# Antibody variants against glycine cleavage system H protein

Target, glycine cleavage system H protein: MTTMYTPDHEWINIEDHEAATVGITLHAQDALGDVVFVDLPEVGRSFKKGEVAGVVESVKAAADIYMPVSGEVVEVNEALRADPSLANSDPLGNGWFFKVHVADMAEFEQLMDGPAYDVLVKNG

Starting antibody Fv, numbered sequentially along each chain: VH: QVQLVQSGAEVKKPGASVKVSCKGSGYNFSPYILHWVRQAPGQRLEWIGEIRYHKDITKYNQKFKGRVTLTVDISASTAYMELSSLRSEDTAVYYCARDHFSLATGSLEVIWGQGTLVTVSS VL: DVVMTQSPLSLPVTPGEPASISCRSSQSLLDSNGNNDFNWYLQKPGQSPQLLIYGASKRASGVPDRFSGSGSGTDFTLKISRVEAEDVGVYYCMQSLEYPYTFGQGTKVEIK

Predicted complex (target, then binder):
Amino acid sequence: MTTMYTPDHEWINIEDHEAATVGITLHAQDALGDVVFVDLPEVGRSFKKGEVAGVVESVKAAADIYMPVSGEVVEVNEALRADPSLANSDPLGNGWFFKVHVADMAEFEQLMDGPAYDVLVKNG
Amino acid sequence: QVQLVQSGAEVKKPGASVKVSCKGSGYNFSPYILHWVRQAPGQRLEWIGEIRYHKDITKYNQKFKGRVTLTVDISASTAYMELSSLRSEDTAVYYCARDHFSLATGSLEVIWGQGTLVTVSS
Amino acid sequence: DVVMTQSPLSLPVTPGEPASISCRSSQSLLDSNGNNDFNWYLQKPGQSPQLLIYGASKRASGVPDRFSGSGSGTDFTLKISRVEAEDVGVYYCMQSLEYPYTFGQGTKVEIK
């Protein structure tokens, strides 16, 4: 299992040869505050890296979730849709957003690893 | 890059209705919060209402007492504000504005349309 | 409705000098999470309004650091540490705690 990160505070991980899982980091959910709604992408849709794939709404405002890598959405977290507070309480686990079949593994490999992301968060 | 473009100026008679459009480029209205605000000549800004995700979730300023209707056509990326039973005091510039929280910067962004002048005169 | 009262209503300034605008609300703007639902906007001549400060003290994206907001509850202040020519316009405070959201009267800042 390899987890990579974006400058927009999304995480993406791949386990074996399965679809990659996407969510938001602890830093992102802390900055957002209490999440009350999520707009998840439709299963079967394809996105390019950097396209808006979803929206998360807190009590304060709505924020875009960008696609970390080009790919096709193959699953969305229905539990998160039913209970958006999972994005706050378990953002790295049960608060995952959607799963993607990665179209270009080079895009995944170019993302930040954990140490690089930790530097980003510390300097921010 | 992301813009809100409003419909052109309107001149109306008292008692008529006006429908102002607000077209977004480069995004989907459905997941966002959109506000309508007006400004009469030389006056302060006045909040009209907001529409949130799904058109069922709207809030209105009671000053307008059911004269205002906010709607969104998601497929056209266009929001609408309709104001009925127009009076001369409804002469104002009408703005749409949307909130967006940038996770990358950790800050709020608000994008405003260019405004639509509505003149109500007999 | 929550009444927002600004002072001064007119503020002639000299470029390079500091400026300060006050706003008072008729009720506390602290929400249940301890945040102030209070904002500052600038409307430059001939333009749409633009957000400067939200949450009483947080700068919006792209706003220069010469703008700062302070205060809590009912009393709020916007400061410009060194006024520039591009800062002219009308400044409005706004509350976003209770519907309907309401604005102050505006403070017209202009070069003297």
């Amino acid at each position: 299992m390899t987890t990579m990160y974006t400058p927009d505070h999304e995480w993406i991980n791949i386990e074996d040869h399965e679809a990659a899982t996407v969510g938001i980091t602890l830093h992102a959910q802390d900055a957002l505050g209490d999440v009350v709604f999520v707009d998840l992408p439709e299963v079967g849709r394809s996105f390019k890296k950097g396209e808006v794939a979803g929206v998360v709404e807190s009590v304060k405002a709505a924020a875009d979730i960008y696609m970390p890598v080009s790919g096709e959405v193959v699953e969305v977290n229905e539990a998160l849709r039913a209970d958006p507070s999972l994005a706050n309480s378990d953002p790295l686990g049960n608060g995952w957003f959607f799963k993607v079949h990665v179209a270009d593994m080079a895009e995944f490999e170019q993302l930040m690893d954990g140490p690089a992301y930790d530097v980003l968060v510390k300097n921010g | 890059q992301v813009q809100l473009v409003q419909s052109g100026a309107e001149v109306k008679k008292p008692g008529a209705s006006v429908k102002v459009s607000c077209k977004g480029s480069g995004y989907n209205f459905s997941p966002y919060i959109l506000h309508w605000v007006r400004q009469a000549p030389g006056q302060r800004l006045e909040w009209i209402g907001e529409i949130r995700y799904h058109k069922d979730i709207t809030k209105y300023n009671q000053k307008f007492k059911g004269r205002v209707t906010l709607t969104v056509d998601i497929s056209a990326s266009t929001a609408y504000m309709e104001l009925s039973s127009l009076r001369s005091e409804d002469t104002a510039v009408y703005y749409c504005a949307r909130d967006h929280f940038s996770l990358a910067t950790g800050s709020l962004e608000v994008i405003w349309g260019q405004g639509t002048l509505v003149t109500v005169s007999s | 409705d929550v009444v927002m009262t600004q002072s001064p209503l007119s503020l002639p300034v000299t470029p390079g000098e500091p400026a300060s605008i006050s706003c008072r609300s008729s009720q506390s703007l602290l929400d249940s999470n301890g945040n102030n639902d209070f904002n500052w906007y600038l409307q430059k001549p001939g333009q749409s309004p633009q957000l400067l400060i939200y949450g009483a003290s947080k700068r919006a994206s792209g706003v220069p650091d010469r703008f700062s907001g302070s205060g809590s509850g009912t009393d709020f202040t916007l400061k410009i540490s060194r006024v520039e020519a591009e800062d002219v316009g009308v400044y409005y405070c706004m509350q976003s705690l209770e519907y309907p959201y309401t604005f102050g009267q505006g403070t017209k800042v202009e070069i003297k």

All structures and effects on binding described here were computed, and none has been tested in the lab.

1. Heavy-chain Pro31→Ile + Leu103→Tyr made predicted binding far weaker than that of the starting design. Originally, Pro31 in CDR-H1 rested against the target's Asp39 and Val55, while Leu103 in CDR-H3 met a hydrophobic patch formed by target Ala28, Leu32 and Ala63. The mutant could not be placed reliably on the target, so its contacts were unknown, and this pair alone could not show which change was responsible.

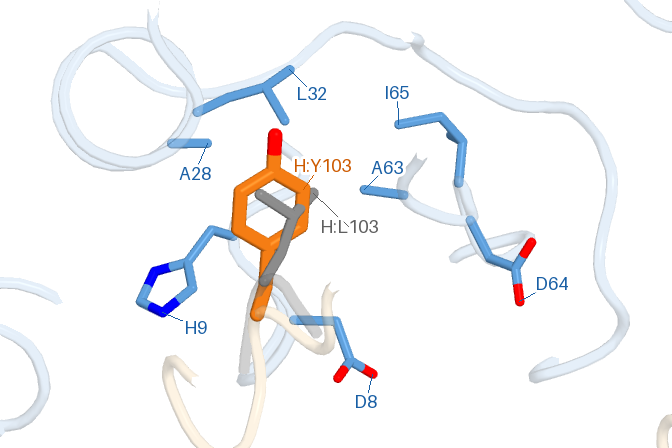
Heavy-chain Leu103→Tyr near target Ala28, Leu32 and Ala63, with the old side chain in gray, the new one in orange and target residues in blue. In every panel, a dashed line is a polar contact in that particular model; the text counts only contacts that most of the models share.

2. Heavy-chain Ile33→His + Phe101→Ile was inferior to the start by the score. In CDR-H1, Ile33 had only grazed target Glu57, whereas histidine contacted Glu57, Lys60 and Ala61 and hydrogen-bonded to the Lys60 backbone. In CDR-H3, isoleucine kept Phe101's backbone hydrogen bond with target Ala62 and its contact with Leu32, but exchanged Ala31 and Ala63 for Ala61. Losing the ring's broad coverage may have outweighed the histidine's new contacts, though neither change was tested alone.

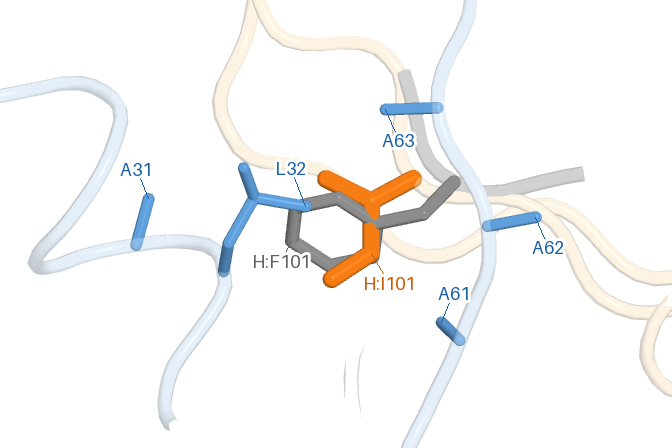
Heavy-chain Phe101→Ile beside target Ala31, Leu32 and Ala61 to Ala63.

3. Heavy-chain Tyr53→Met was predicted to be neutral, and the start remained the current lead. Neither side chain at this CDR-H2 position engaged the target consistently, which probably explains the tolerance.

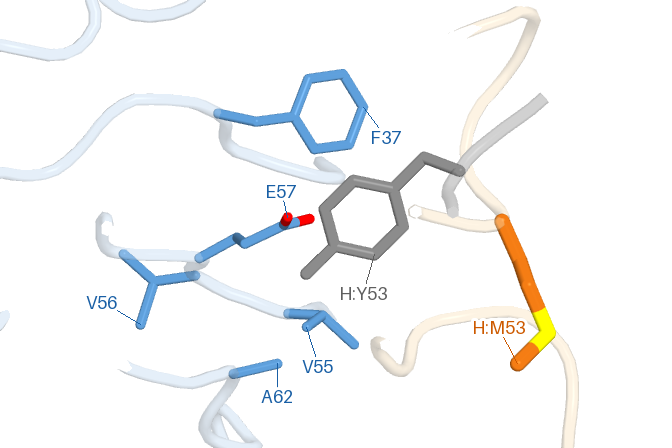
Heavy-chain Tyr53→Met, shown with target Phe37, Val55 and Glu57.

4. Heavy-chain Phe101→Trp left the antibody less likely to bind, by the model. Phenylalanine had lain against target Ala31, Leu32 and Ala63, and the tryptophan version gave no dependable binding geometry. The larger ring may not fit where the two backbones come close enough to hydrogen-bond.

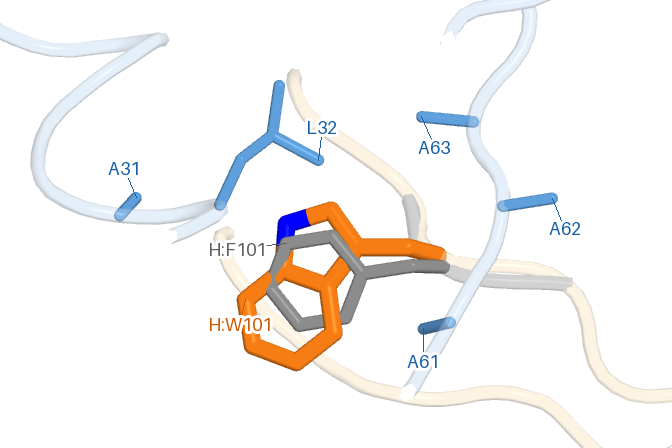
Heavy-chain Phe101→Trp near target Ala31, Leu32, Ala62 and Ala63.

5. Heavy-chain Leu103→Tyr, this time alone, was predicted to be strongly deleterious. As in mutant 1, the complex was too uncertain to interpret, so the tyrosine was enough to cause a large drop without the change at position 31. A long aromatic side chain with a polar tip plausibly suited the space by target Ala28, Leu32 and Ala63 less well than leucine.

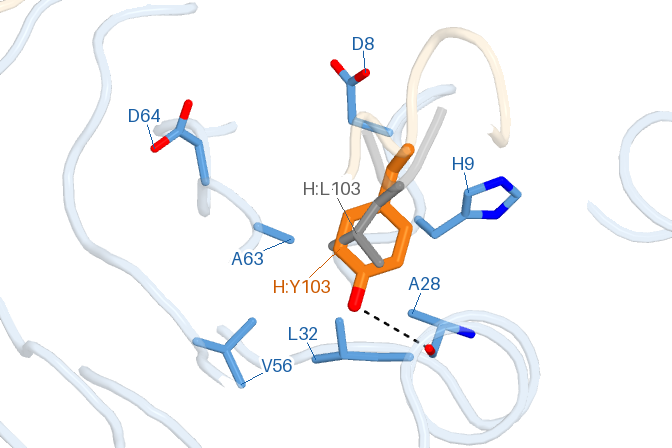
Heavy-chain Leu103→Tyr among target His9, Ala28, Leu32 and Ala63.

6. With heavy-chain Lys55→Arg, predicted binding was far stronger, and this mutant became the current lead. The CDR-H2 lysine had made no lasting contact, but arginine lay against target Phe37 and formed a salt bridge with Glu57. Its flat, charged guanidinium group likely suited this pairing of an aromatic ring and a carboxylate. Heavy-chain contacts also shifted nearby: Tyr32 settled against target Asp64 and Ile33 against Ala61 and Ala62, while Pro31 lost Asp39 and Val55.

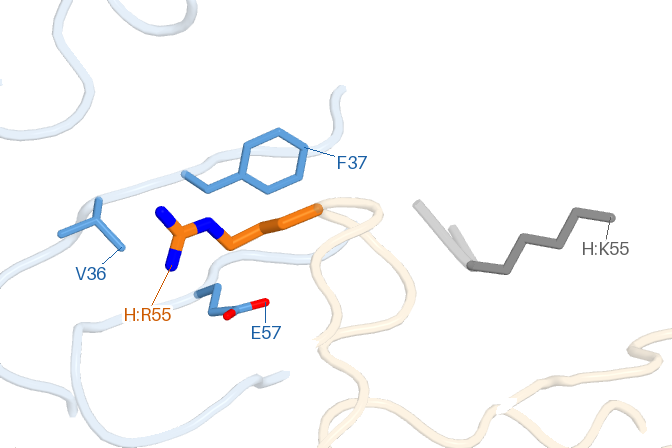
Heavy-chain Lys55→Arg by target Val36, Phe37 and Glu57, with the old binder superimposed on the new pose.

7. Heavy-chain Arg55→Leu + Leu103→Ile was predicted to diminish binding relative to the current lead. Leu55 touched target Val36, Phe37 and Glu57 but could not form the salt bridge. Ile103 kept leucine's hydrophobic partners, although a backbone hydrogen bond to target His9 gave way to simple contact. Either lost polar interaction could have contributed, and gains elsewhere did not appear to compensate.

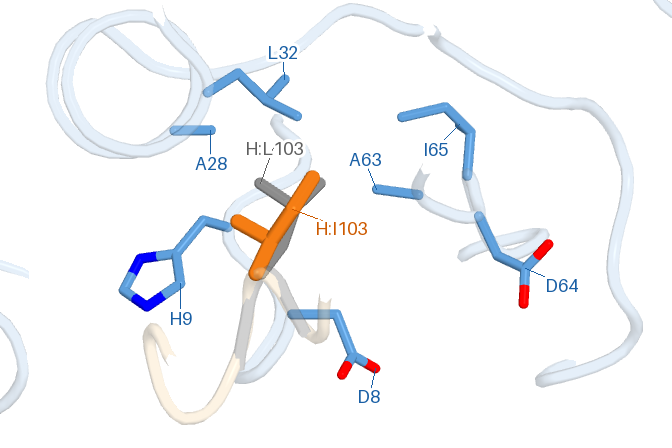
Heavy-chain Leu103→Ile with target His9, Ala28, Leu32 and Ala63.

8. Heavy-chain Arg52→Asp gave weaker predicted binding. This CDR-H2 arginine had formed a salt bridge with target Glu57 and a hydrogen bond to the Val59 backbone. Aspartate lost both and put a negative charge next to Glu57, where repulsion would be expected.

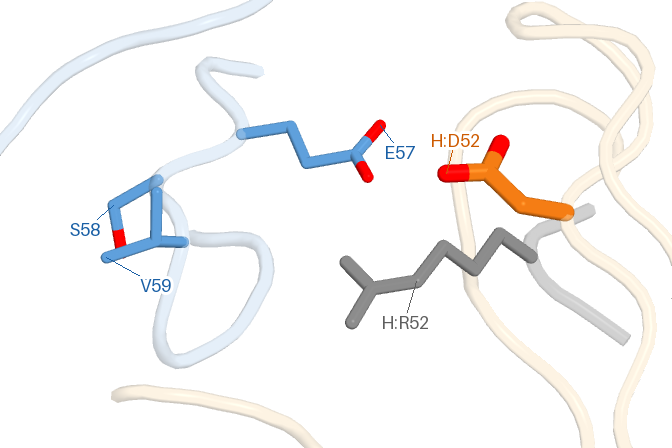
Heavy-chain Arg52→Asp beside target Glu57, Ser58 and Val59.

9. Heavy-chain His54→Leu left the score essentially level and was not carried forward at this step. In CDR-H2, leucine extended histidine's contact with target Val55 to Phe37 and Asp39. Other contacts came and went, including the loss of heavy-chain Phe101 against target Ala63, so gains and losses may have cancelled.

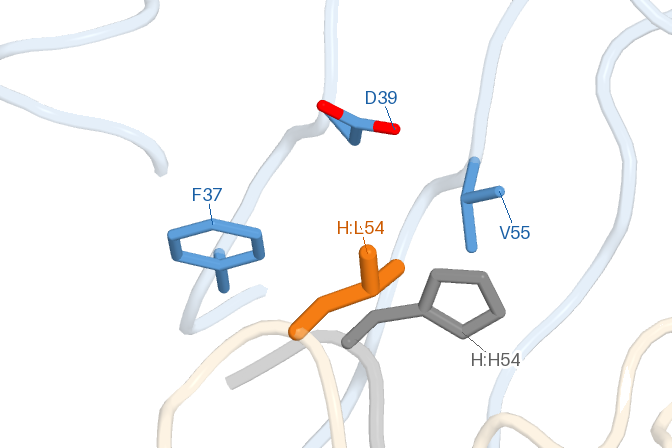
Heavy-chain His54→Leu near target Phe37, Asp39 and Val55.

10. Heavy-chain Arg55→Phe was far inferior by the score. The ring contacted target Val36, Phe37 and Glu57, but the salt bridge disappeared, along with some contacts made by neighboring heavy-chain residues. Covering this surface with a hydrophobic group was apparently no substitute for arginine.

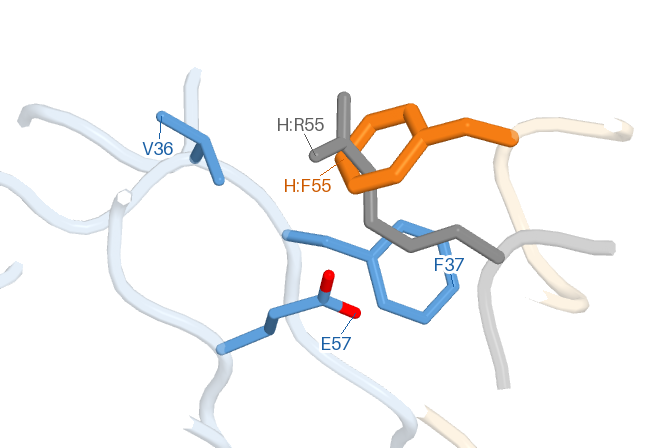
Heavy-chain Arg55→Phe alongside target Val36, Phe37 and Glu57.

11. Heavy-chain Asp99→Asn made no appreciable difference to predicted binding. Both residues at this CDR-H3 position only brushed target Lys60, suggesting that the negative charge contributed little from there. The current lead kept its aspartate.

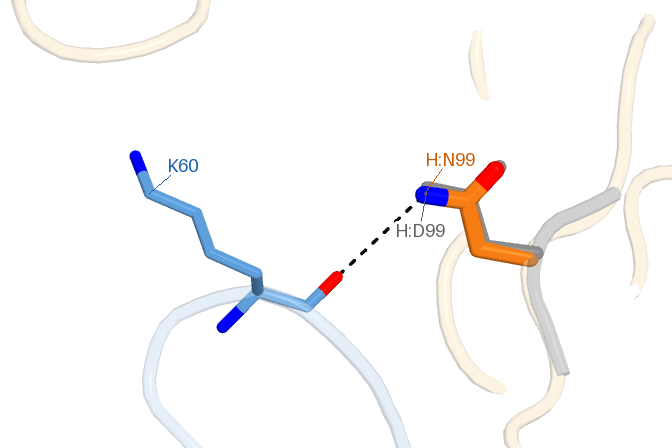
Heavy-chain Asp99→Asn and target Lys60.

12. After heavy-chain Arg52→Ser, the antibody was much less likely to bind, by the model. Serine hydrogen-bonded to target Glu57 but replaced neither the salt bridge nor the bond to the Val59 backbone. The contacts did not explain why this drop was larger than the one with aspartate.

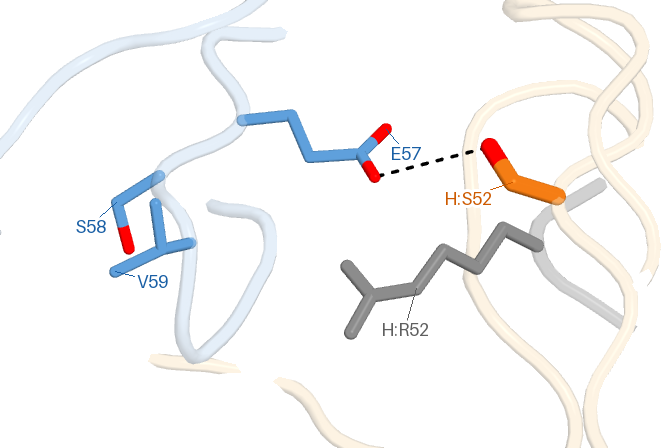
Heavy-chain Arg52→Ser near target Glu57, Ser58 and Val59.

13. Heavy-chain Arg52→Lys was predicted to be deleterious. Lysine preserved the salt bridge with target Glu57 but lost the hydrogen bond to the Val59 backbone, as aspartate and serine had. Positive charge therefore seemed to be only part of arginine's contribution: its branched tip can donate hydrogen bonds in several directions at once.

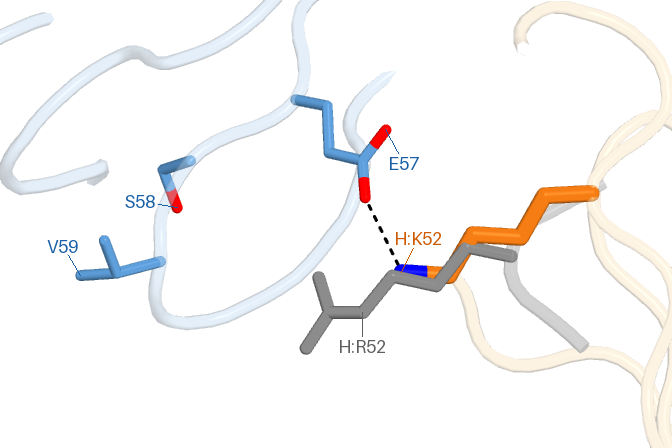
Heavy-chain Arg52→Lys with target Glu57, Ser58 and Val59.

14. Heavy-chain Tyr32→Trp + Leu103→Lys sharply weakened predicted binding. In CDR-H1, tryptophan retained tyrosine's contact with target Ala62 and a hydrogen bond to Asp64. Lys103 bonded to the backbone of target Asp8, but gave up Ala28, Leu32 and the hydrogen bond to His9. Bringing a charge to that hydrophobic patch was a plausible cause, although the two changes were not separated.

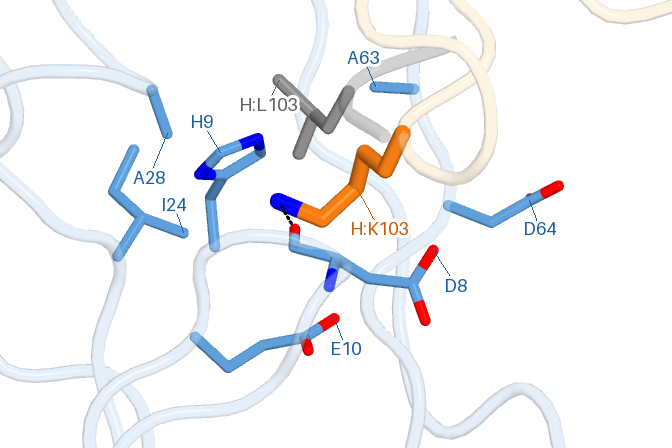
Heavy-chain Leu103→Lys among target Asp8, His9, Ala28 and Ala63.

15. Heavy-chain Gly106→Leu was predicted to boost binding, and it joined Arg55 in the current lead. The CDR-H3 glycine had made no persistent contact, whereas leucine reached target His9 and the helical residues His27, Ala28 and Ala31. Heavy-chain Leu103 ceded its contact with Ala28, but the newly covered surface probably more than repaid that loss.

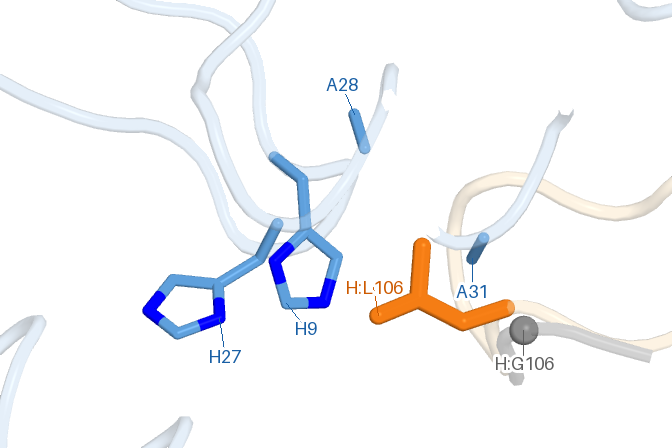
Heavy-chain Gly106→Leu beside target His9, His27, Ala28 and Ala31.

16. Heavy-chain Arg55→Ile was inferior to the current lead by the score. Arginine had spanned target Val36, Phe37 and Glu57, while isoleucine reached only Phe37. As with leucine and phenylalanine here, the salt bridge was gone, supporting the idea that this position needed to engage the carboxylate.

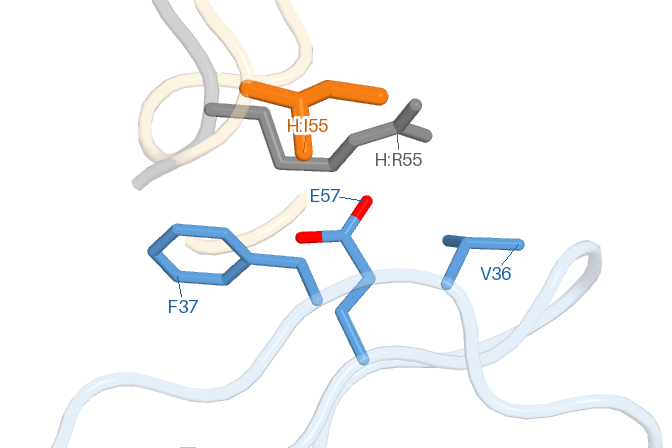
Heavy-chain Arg55→Ile near target Val36, Phe37 and Glu57.

17. Heavy-chain His54→Leu + light-chain Ser96→Asp was superior by the score, and both changes were kept. Leu54 added target Asp39 to histidine's contacts with Phe37 and Val55. In CDR-L3, where serine had lacked a regular partner, Asp96 engaged target Lys60 through a salt bridge and a backbone hydrogen bond. The neutral result of mutant 9 pointed toward the aspartate as the source of the gain, but that test used an earlier lead, and Asp96 was never tried alone.

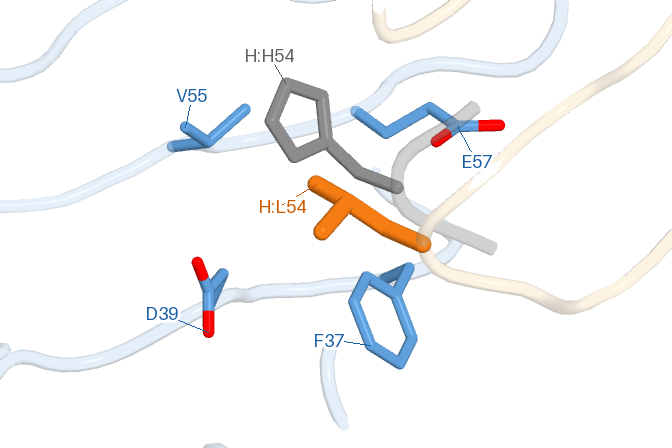
Heavy-chain His54→Leu with target Phe37, Asp39, Val55 and Glu57.

Mutant 17 was the best design overall, with far stronger predicted binding than the start and a confidently modeled interface. It carried heavy-chain His54→Leu + Lys55→Arg + Gly106→Leu and light-chain Ser96→Asp.

Final sequence: VH: QVQLVQSGAEVKKPGASVKVSCKGSGYNFSPYILHWVRQAPGQRLEWIGEIRYLRDITKYNQKFKGRVTLTVDISASTAYMELSSLRSEDTAVYYCARDHFSLATLSLEVIWGQGTLVTVSS VL: DVVMTQSPLSLPVTPGEPASISCRSSQSLLDSNGNNDFNWYLQKPGQSPQLLIYGASKRASGVPDRFSGSGSGTDFTLKISRVEAEDVGVYYCMQDLEYPYTFGQGTKVEIK

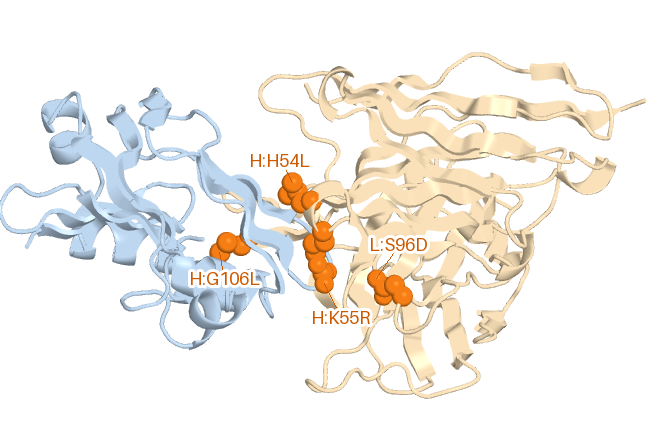
The whole final complex, with the target in pale blue, the binder in pale orange and the side chains that differ from the start as orange spheres.

For this target, the predictions favored well-placed charges around Glu57 and Lys60. Arginine was preferred at heavy-chain positions 52 and 55, where each formed a salt bridge with target Glu57 while also reaching the Val59 backbone or Phe37, respectively. In the final model, light-chain Asp37 and Asp96 paired with target Lys60. Hydrogen bonds from heavy-chain His100 to target Asp64 and from light-chain Asn33 to target Asp34 were also present, though their importance went untested.

The predictions also favored hydrophobic side chains of fitting size. Heavy-chain Phe101, Leu103 and Leu106 together covered the target's surface from His27 to Leu32 and around Ala63. Heavy-chain Tyr32 and Ile33 flanked target Ala62, and either leucine or histidine at position 54 suited the area around target Val55. The changes to avoid, by the model, were replacing either arginine, even with lysine, and introducing bulkier rings at heavy-chain 101 or 103. Isoleucine at 101 and lysine at 103 also looked unfavorable, but that evidence came only from paired changes.